# An antibody Fv against a lipoyl-binding domain

The target is a lipoyl-binding domain-containing protein from Chloroflexota.

Target sequence: MALIEVKMPKYGMTMTHGIIAKWHVSEGDHIEKGQPLLTIETEKVSTDLEAPASGTVVELTFAQDDEAEVGAVIAYIEES

Starting Fv, numbered sequentially along each chain: VH: QVQLVQSGGGLVKPGGSLRLSCAASGFNFRYSLMSWIRQAPGKGLEWVSDIQRGSDPAEYADFVKGRLTISRDNVKNSMYLHMNSLRVEDTAVYYCARFTPSKAVWGQGTLVTVSA VL: EIVMTQSPGTLSLSPGETATLSCRASQMVSGFYLAWYQQRRGQAPRLLIYGASKRYTDTPDRFRGSGSGTDFILTISRLEPEDFAVYYCQYRDDGPLTFGQGTKLEIK

Predicted complex (target, then binder):
Amino acid sequence: MALIEVKMPKYGMTMTHGIIAKWHVSEGDHIEKGQPLLTIETEKVSTDLEAPASGTVVELTFAQDDEAEVGAVIAYIEES
Amino acid sequence: QVQLVQSGGGLVKPGGSLRLSCAASGFNFRYSLMSWIRQAPGKGLEWVSDIQRGSDPAEYADFVKGRLTISRDNVKNSMYLHMNSLRVEDTAVYYCARFTPSKAVWGQGTLVTVSA
Amino acid sequence: EIVMTQSPGTLSLSPGETATLSCRASQMVSGFYLAWYQQRRGQAPRLLIYGASKRYTDTPDRFRGSGSGTDFILTISRLEPEDFAVYYCQYRDDGPLTFGQGTKLEIK
């Protein structure tokens, strides 16, 4: 079993943080690799970030509507 | 409901040993980062130790290295603080806690008294 | 290690007044990891504010967090009797968790 870190991605050269517009899952949910995990909003872009692995959502580190810095861990997944 | 329930405190003489327990429920305990925090009587909150989400080494405050050991039992959903070579200055209420940037859960606290 | 220094150590006020509590970091920090806790006598601390300015669940709107960089402020408007307690700021990014030494808010 592996613990997978999901980090706030960088979508542009000047991006320093993103807004978690919507979580598509709750802690304890099962998620499949490629499934939309959350919607991230930036100054220019609104896009889904997909789960990088299948497993159980251990932790959603920031709440919906929170800002998180690029590179911050925003979720943990226990890979199945 | 997310909950941390503590036990295991008490009175011990200097040089003695004690084990504190923290039972978790309502969240994924196995891969949660967990902390011990202490508070001496009339004093502030002081970080003691973290146990990491996976197999990474536990971390300890400088003042407790070598005397206190944190561990977890994922079958029992419990975290422990193994306390050895206790000193009078270790007298405090010890809290287990789970912190994320957006959440915090505290146990109710366990008093440890180290007195001759 | 990042050191969080709170001021004042003790603040004496009356119900209905406004309290201003300061927390200063020893270096520039991200407010996304800055939290404020309340501890009433005989109780465990509880989270009030996270991300420097966001109210946690059930935190009354008279509690307001602000600041960035090295300087962070907790403002408590229209003080209620239950607000007279000790307040701690907390910081952790990926280093050791640190608390300020606390500000005791006591009734005048």

Every structure and binding outcome here is predicted by computation, and none is measured.

## The light-chain side

Light Phe32Gly/Tyr50Phe is predicted to impair binding relative to the starting design, which serves as the template until a variant betters it. In the template, Phe32 of CDR-L1 lies against target Glu67 and Glu69, while framework Tyr50 touches and hydrogen-bonds to target Asp66. The variant gives up a ring and a hydroxyl together and has no reliable pose, so their effects cannot be separated.

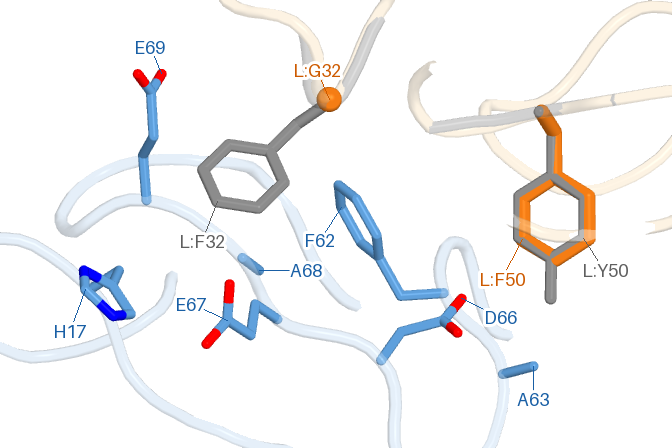
Light Phe32Gly/Tyr50Phe laid onto the template's pose near target Asp66, Glu67 and Glu69, with old side chains gray, new ones orange and target residues blue. These views use one predicted model apiece and draw its polar contacts as dashes; the text goes by what most predictions agree on, which may be fewer bonds.

With light Leu97Ala, predicted affinity rises. Neither side chain at this CDR-L3 position keeps steady contact with the target, but light Phe32 now also reaches target His17. The smaller residue may let neighboring loops settle differently, an indirect effect at most. This variant becomes the template.

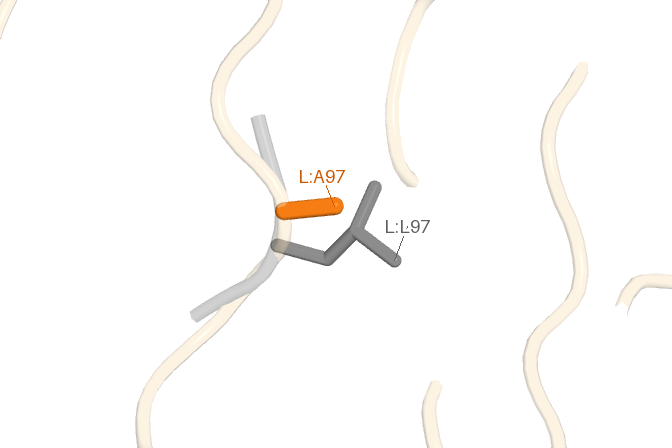
Light Leu97Ala, with no target residue close enough to be drawn.

Light Phe32Leu comes out behind in the prediction and is dropped. Leucine still meets target Glu67 and Glu69 but exchanges His17 for Ala68, and light Lys54 picks up a salt bridge to target Asp66. A flat ring probably covers this stretch of strand better than a branched aliphatic group.

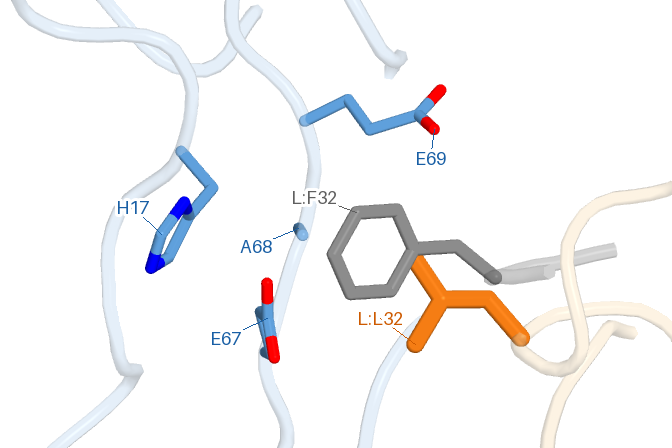
Light Phe32Leu beside target His17, Glu67, Ala68 and Glu69.

## Heavy CDR-H1 and CDR-H2

The modelled interaction gets stronger with heavy Asn28Phe. Asparagine at this CDR-H1 position touches only target Val58, whereas phenylalanine spreads over Gly28, Thr56 and Val58. Glycine leaves room for a ring, and threonine and valine offer methyl groups, so the gain plausibly comes from burying nonpolar surface. Phe28 joins the template.

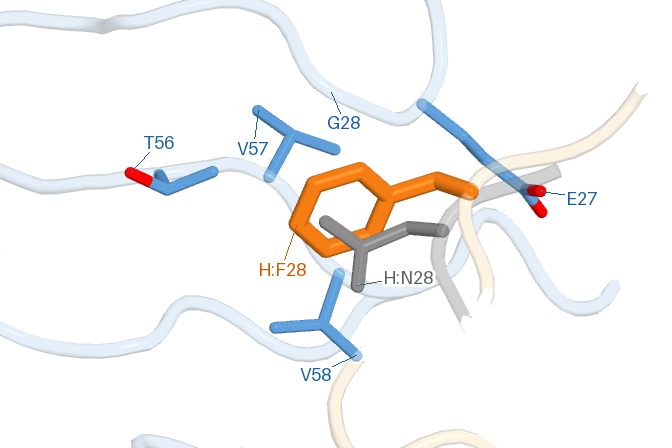
Heavy Asn28Phe near target Gly28, Thr56 and Val58, with the old binder laid onto the new pose.

Predicted affinity falls sharply with heavy Phe28Tyr/Arg53Tyr, and the template stands. Arg53 in CDR-H2 normally rests against target Leu3 and Tyr76 and forms a salt bridge with Glu59. Tyrosine cannot supply that charge, making position 53 the likelier cause, although this pair alone cannot show it. The variant yields no trustworthy pose.

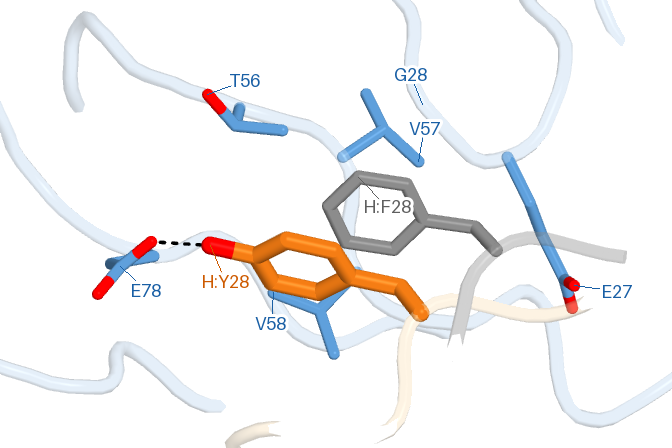
Heavy Phe28Tyr near target Gly28, Thr56, Val58 and Glu78.

## Around target Thr61 and Asp66

Light Tyr50Leu leaves predicted affinity about level and is not kept. Leucine loses both the hydrogen bond and the packing with target Asp66. Elsewhere, heavy Ser55 gains packing and hydrogen bonds with target Met1, while heavy Arg53 leaves target Leu3 and heavy Arg98 loses its salt bridge to Glu59. Tyr50 appears dispensable, perhaps because the Fv shifts to compensate.

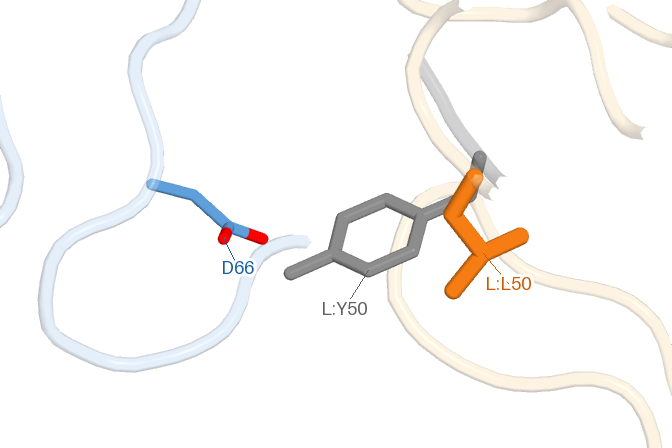
Light Tyr50Leu beside target Asp66.

Heavy Ser102Tyr is predicted to impair binding severely and is discarded. Serine in CDR-H3 hydrogen-bonds to the backbone of target Thr61 and sits against Phe62. The variant cannot be placed with confidence. A residue this close to the target's main chain probably has no room for a phenol ring.

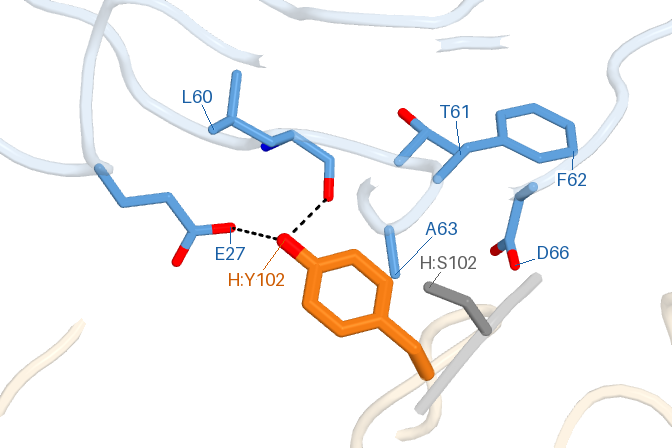
Heavy Ser102Tyr beside target Thr61, Phe62 and Ala63.

## The flanking loops and target Glu59

Heavy Tyr31Leu combined with light Lys54Gln comes out far behind in the prediction, so neither mutation is retained. Tyr31 in CDR-H1 covers target Val58 and Glu78, and Lys54 in CDR-L2 pairs with target Asp66. An aromatic face and a positive charge disappear from opposite sides of the interface. No dependable pose remains, and either loss could contribute.

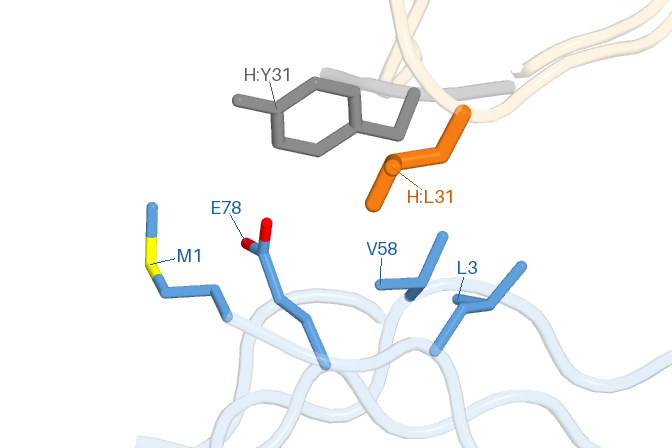
Heavy Tyr31Leu near target Met1, Leu3, Val58 and Glu78.

With heavy Arg53Pro, the modelled interaction gets much weaker, and arginine stays. Proline has neither the charge to pair with target Glu59 nor the reach to replace the packing on Leu3 and Tyr76. It may also distort CDR-H2, though the pose is too uncertain to tell.

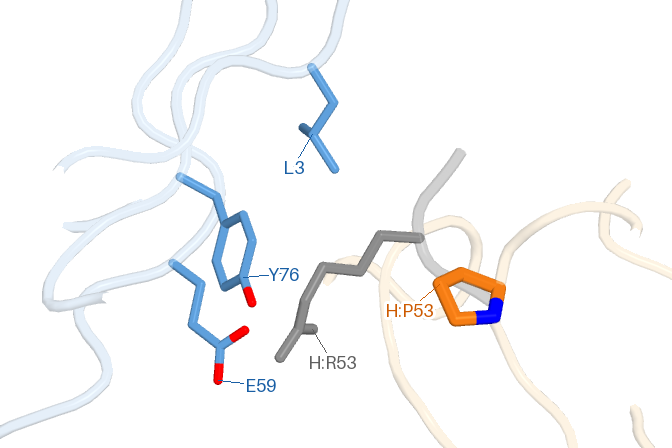
Heavy Arg53Pro near target Leu3, Glu59 and Tyr76.

Heavy Pro57Glu together with light Gly31Arg is predicted to improve binding. Position 57 in CDR-H2 has no lasting target contact before or after. In CDR-L1, however, Arg31 forms a salt bridge with target Glu67, where glycine offered nothing. A positive charge suits this acidic strand and is a plausible explanation, but neither mutation is tested alone. Both enter the template.

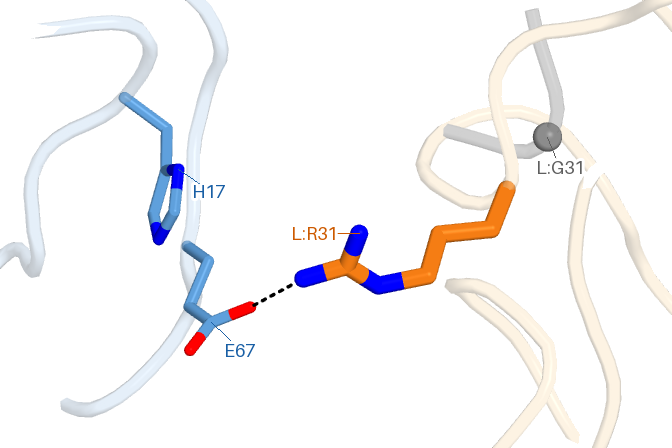
Light Gly31Arg near target His17 and Glu67.

Heavy Arg53Ile brings a large fall in predicted affinity and is set aside. Isoleucine still touches target Tyr76 but loses the hydrogen bond to it, the packing on Leu3 and the salt bridge with Glu59. Taken with the tyrosine and proline variants, this suggests that the site needs arginine's length and charged tip, and that hydrophobic bulk is not enough.

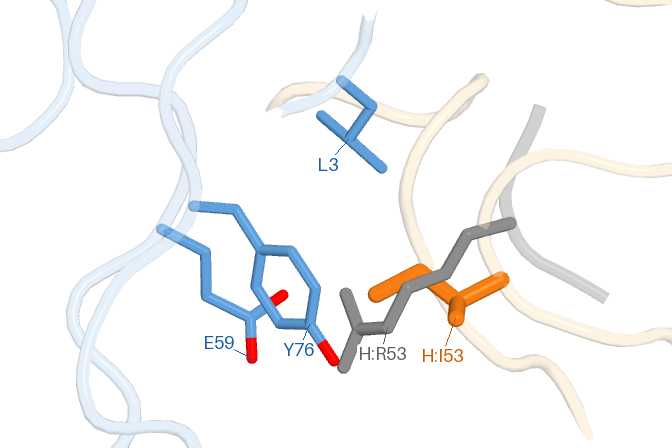
Heavy Arg53Ile near target Leu3, Glu59 and Tyr76.

## Light CDR-L1 and CDR-L2

Light Phe32Tyr/Lys54Trp comes out about even in the prediction, leaving the template unchanged. Tyr32 stays against target Glu67 and Glu69 and adds a hydrogen bond to Glu67, but loses His17. Trp54 trades lysine's hydrogen bond to the backbone of target Asp65 for packing on Asp66 and Glu67. Both substitutions may be tolerated, or their effects may cancel.

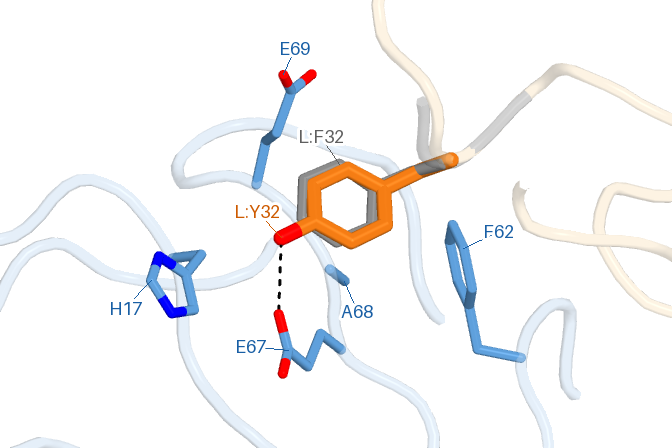
Light Phe32Tyr beside target His17, Glu67 and Glu69.

The modelled interaction is essentially unchanged by light Tyr56Phe, which is not carried forward. Neither ring at this CDR-L2 position engages the target consistently, so removing the hydroxyl probably costs little.

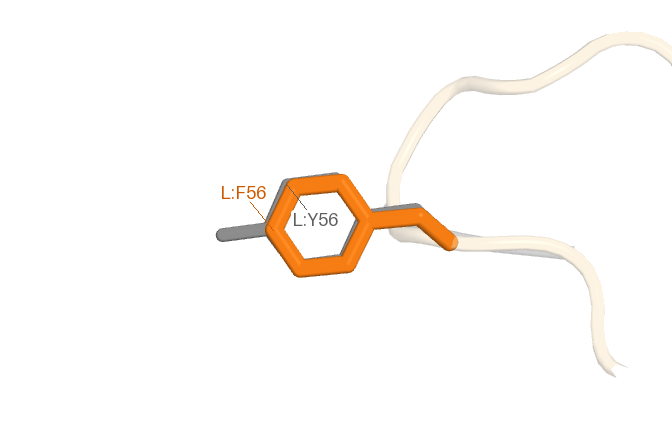
Light Tyr56Phe, with no target residue near enough to be shown.

Light Phe32Leu, now made on the template containing light Arg31, again lowers predicted affinity and is dropped. As before, leucine keeps target Glu67 and Glu69 and swaps His17 for Ala68. Added packing between heavy Thr100 and target Glu59 does not rescue it. Since the Tyr32 variant also loses His17 yet holds level, the ring itself may matter more than that particular contact.

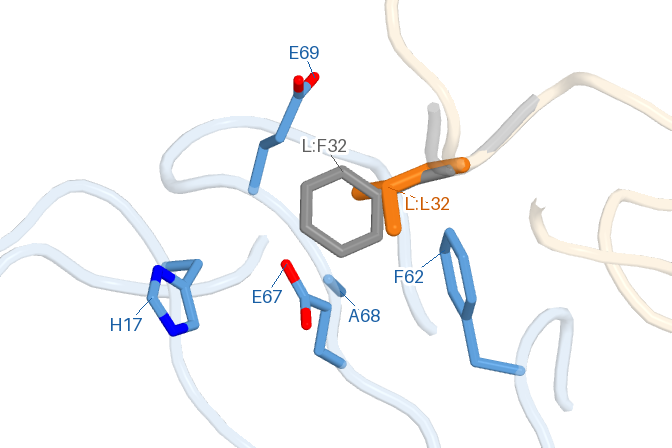
Light Phe32Leu near target His17, Phe62, Glu67, Ala68 and Glu69.

## Heavy CDR-H1 and CDR-H3

On its own, heavy Phe28Tyr makes little difference to predicted affinity, and phenylalanine stays. Tyrosine preserves the packing on target Gly28, Thr56 and Val58 and adds a hydrogen bond to Glu78, which may merely repay the cost of displacing water. This tolerance points to Arg53Tyr as the main problem in the earlier pair.

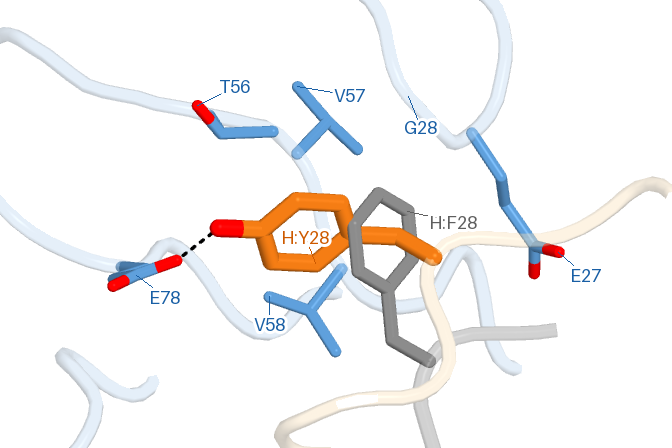
Heavy Phe28Tyr beside target Gly28, Thr56, Val58 and Glu78.

The modelled interaction gets weaker with heavy Thr100Leu/Ser102Asn, and the pair is not adopted. Thr100 only grazes target Glu59 and Thr61, whereas leucine settles against Glu59. Asn102 keeps contact with target Phe62 but loses serine's hydrogen bonds to the Thr61 backbone, including the one between main chains. That loss fits the Ser102Tyr result, although nonpolar leucine beside a charged glutamate may also contribute.

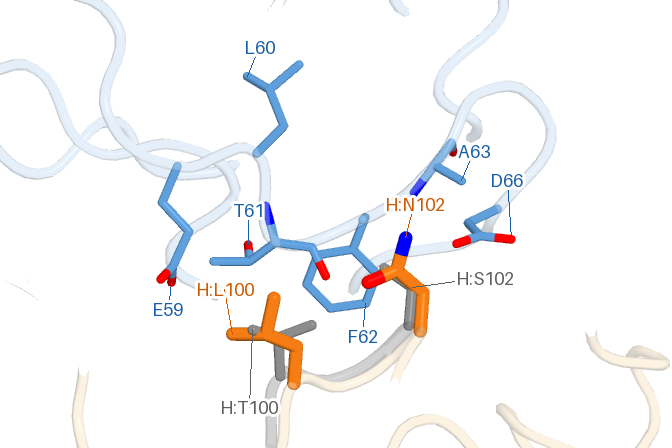
Heavy Thr100Leu/Ser102Asn near target Glu59, Thr61 and Phe62.

Heavy Pro101Ile comes out far behind in the prediction, so proline remains. Proline in CDR-H3 nestles against target Thr61 and Phe62, while isoleucine retains only Phe62. The penalty seems large for that change in contact, suggesting that proline's rigid ring also shapes the loop and positions neighboring Ser102.

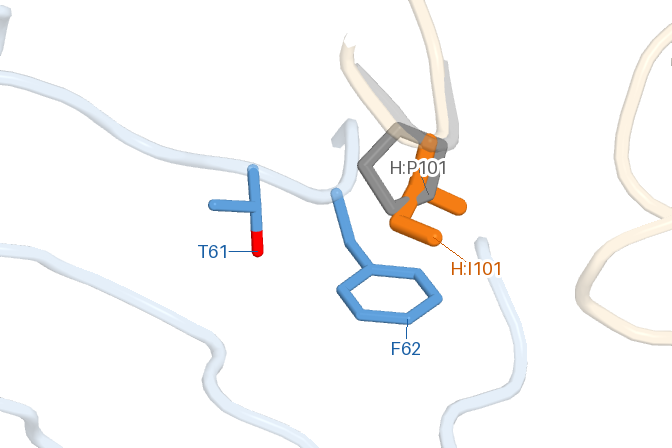
Heavy Pro101Ile beside target Thr61 and Phe62.

## The interface as a whole

The best design carries heavy Asn28Phe/Pro57Glu and light Gly31Arg/Leu97Ala. It comes out far ahead of the starting Fv in the prediction, with moderate confidence in the modelled interface.

Final Fv: VH: QVQLVQSGGGLVKPGGSLRLSCAASGFFFRYSLMSWIRQAPGKGLEWVSDIQRGSDEAEYADFVKGRLTISRDNVKNSMYLHMNSLRVEDTAVYYCARFTPSKAVWGQGTLVTVSA VL: EIVMTQSPGTLSLSPGETATLSCRASQMVSRFYLAWYQQRRGQAPRLLIYGASKRYTDTPDRFRGSGSGTDFILTISRLEPEDFAVYYCQYRDDGPATFGQGTKLEIK

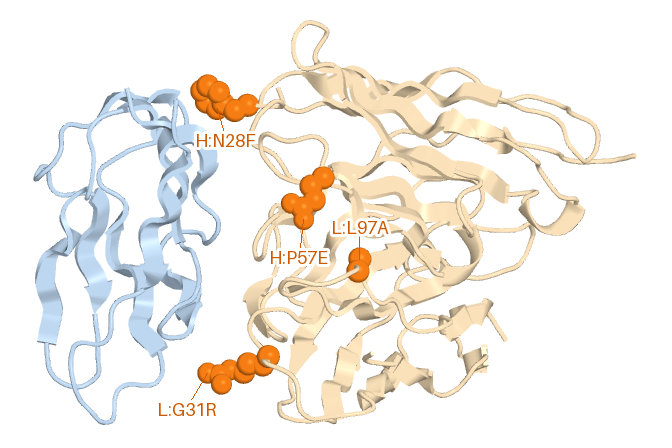
The whole final complex, with the target pale blue, the binder pale orange and side chains that differ from the start shown as orange spheres.

The predictions favor a binder that meets this target's acidic residues with positive charge and covers its exposed strands with aromatic rings. Heavy Arg53 is the clearest requirement, pairing with target Glu59 while lying against Leu3 and Tyr76. Heavy Arg98, heavy Lys103 and light Arg31 pair with target Glu59, Glu27 and Glu67 respectively, though none is tested individually.

Rings are favored at heavy 28, over target Gly28, Thr56 and Val58, and at light 32, against target Glu67 and Glu69. Heavy Tyr31, on target Leu3, Val58 and Glu78, also looks worth keeping, on the evidence of a paired mutation. The target loop at Thr61 and Phe62 is best met by rigid heavy Pro101 and small, hydrogen-bonding heavy Ser102. Light 50, 54 and 56 appear more permissive, and alanine is preferred to leucine at light 97.

The predictions argue against removing the charge at heavy 53, putting a branched side chain at heavy 101, enlarging heavy 102 or giving up the ring at light 32.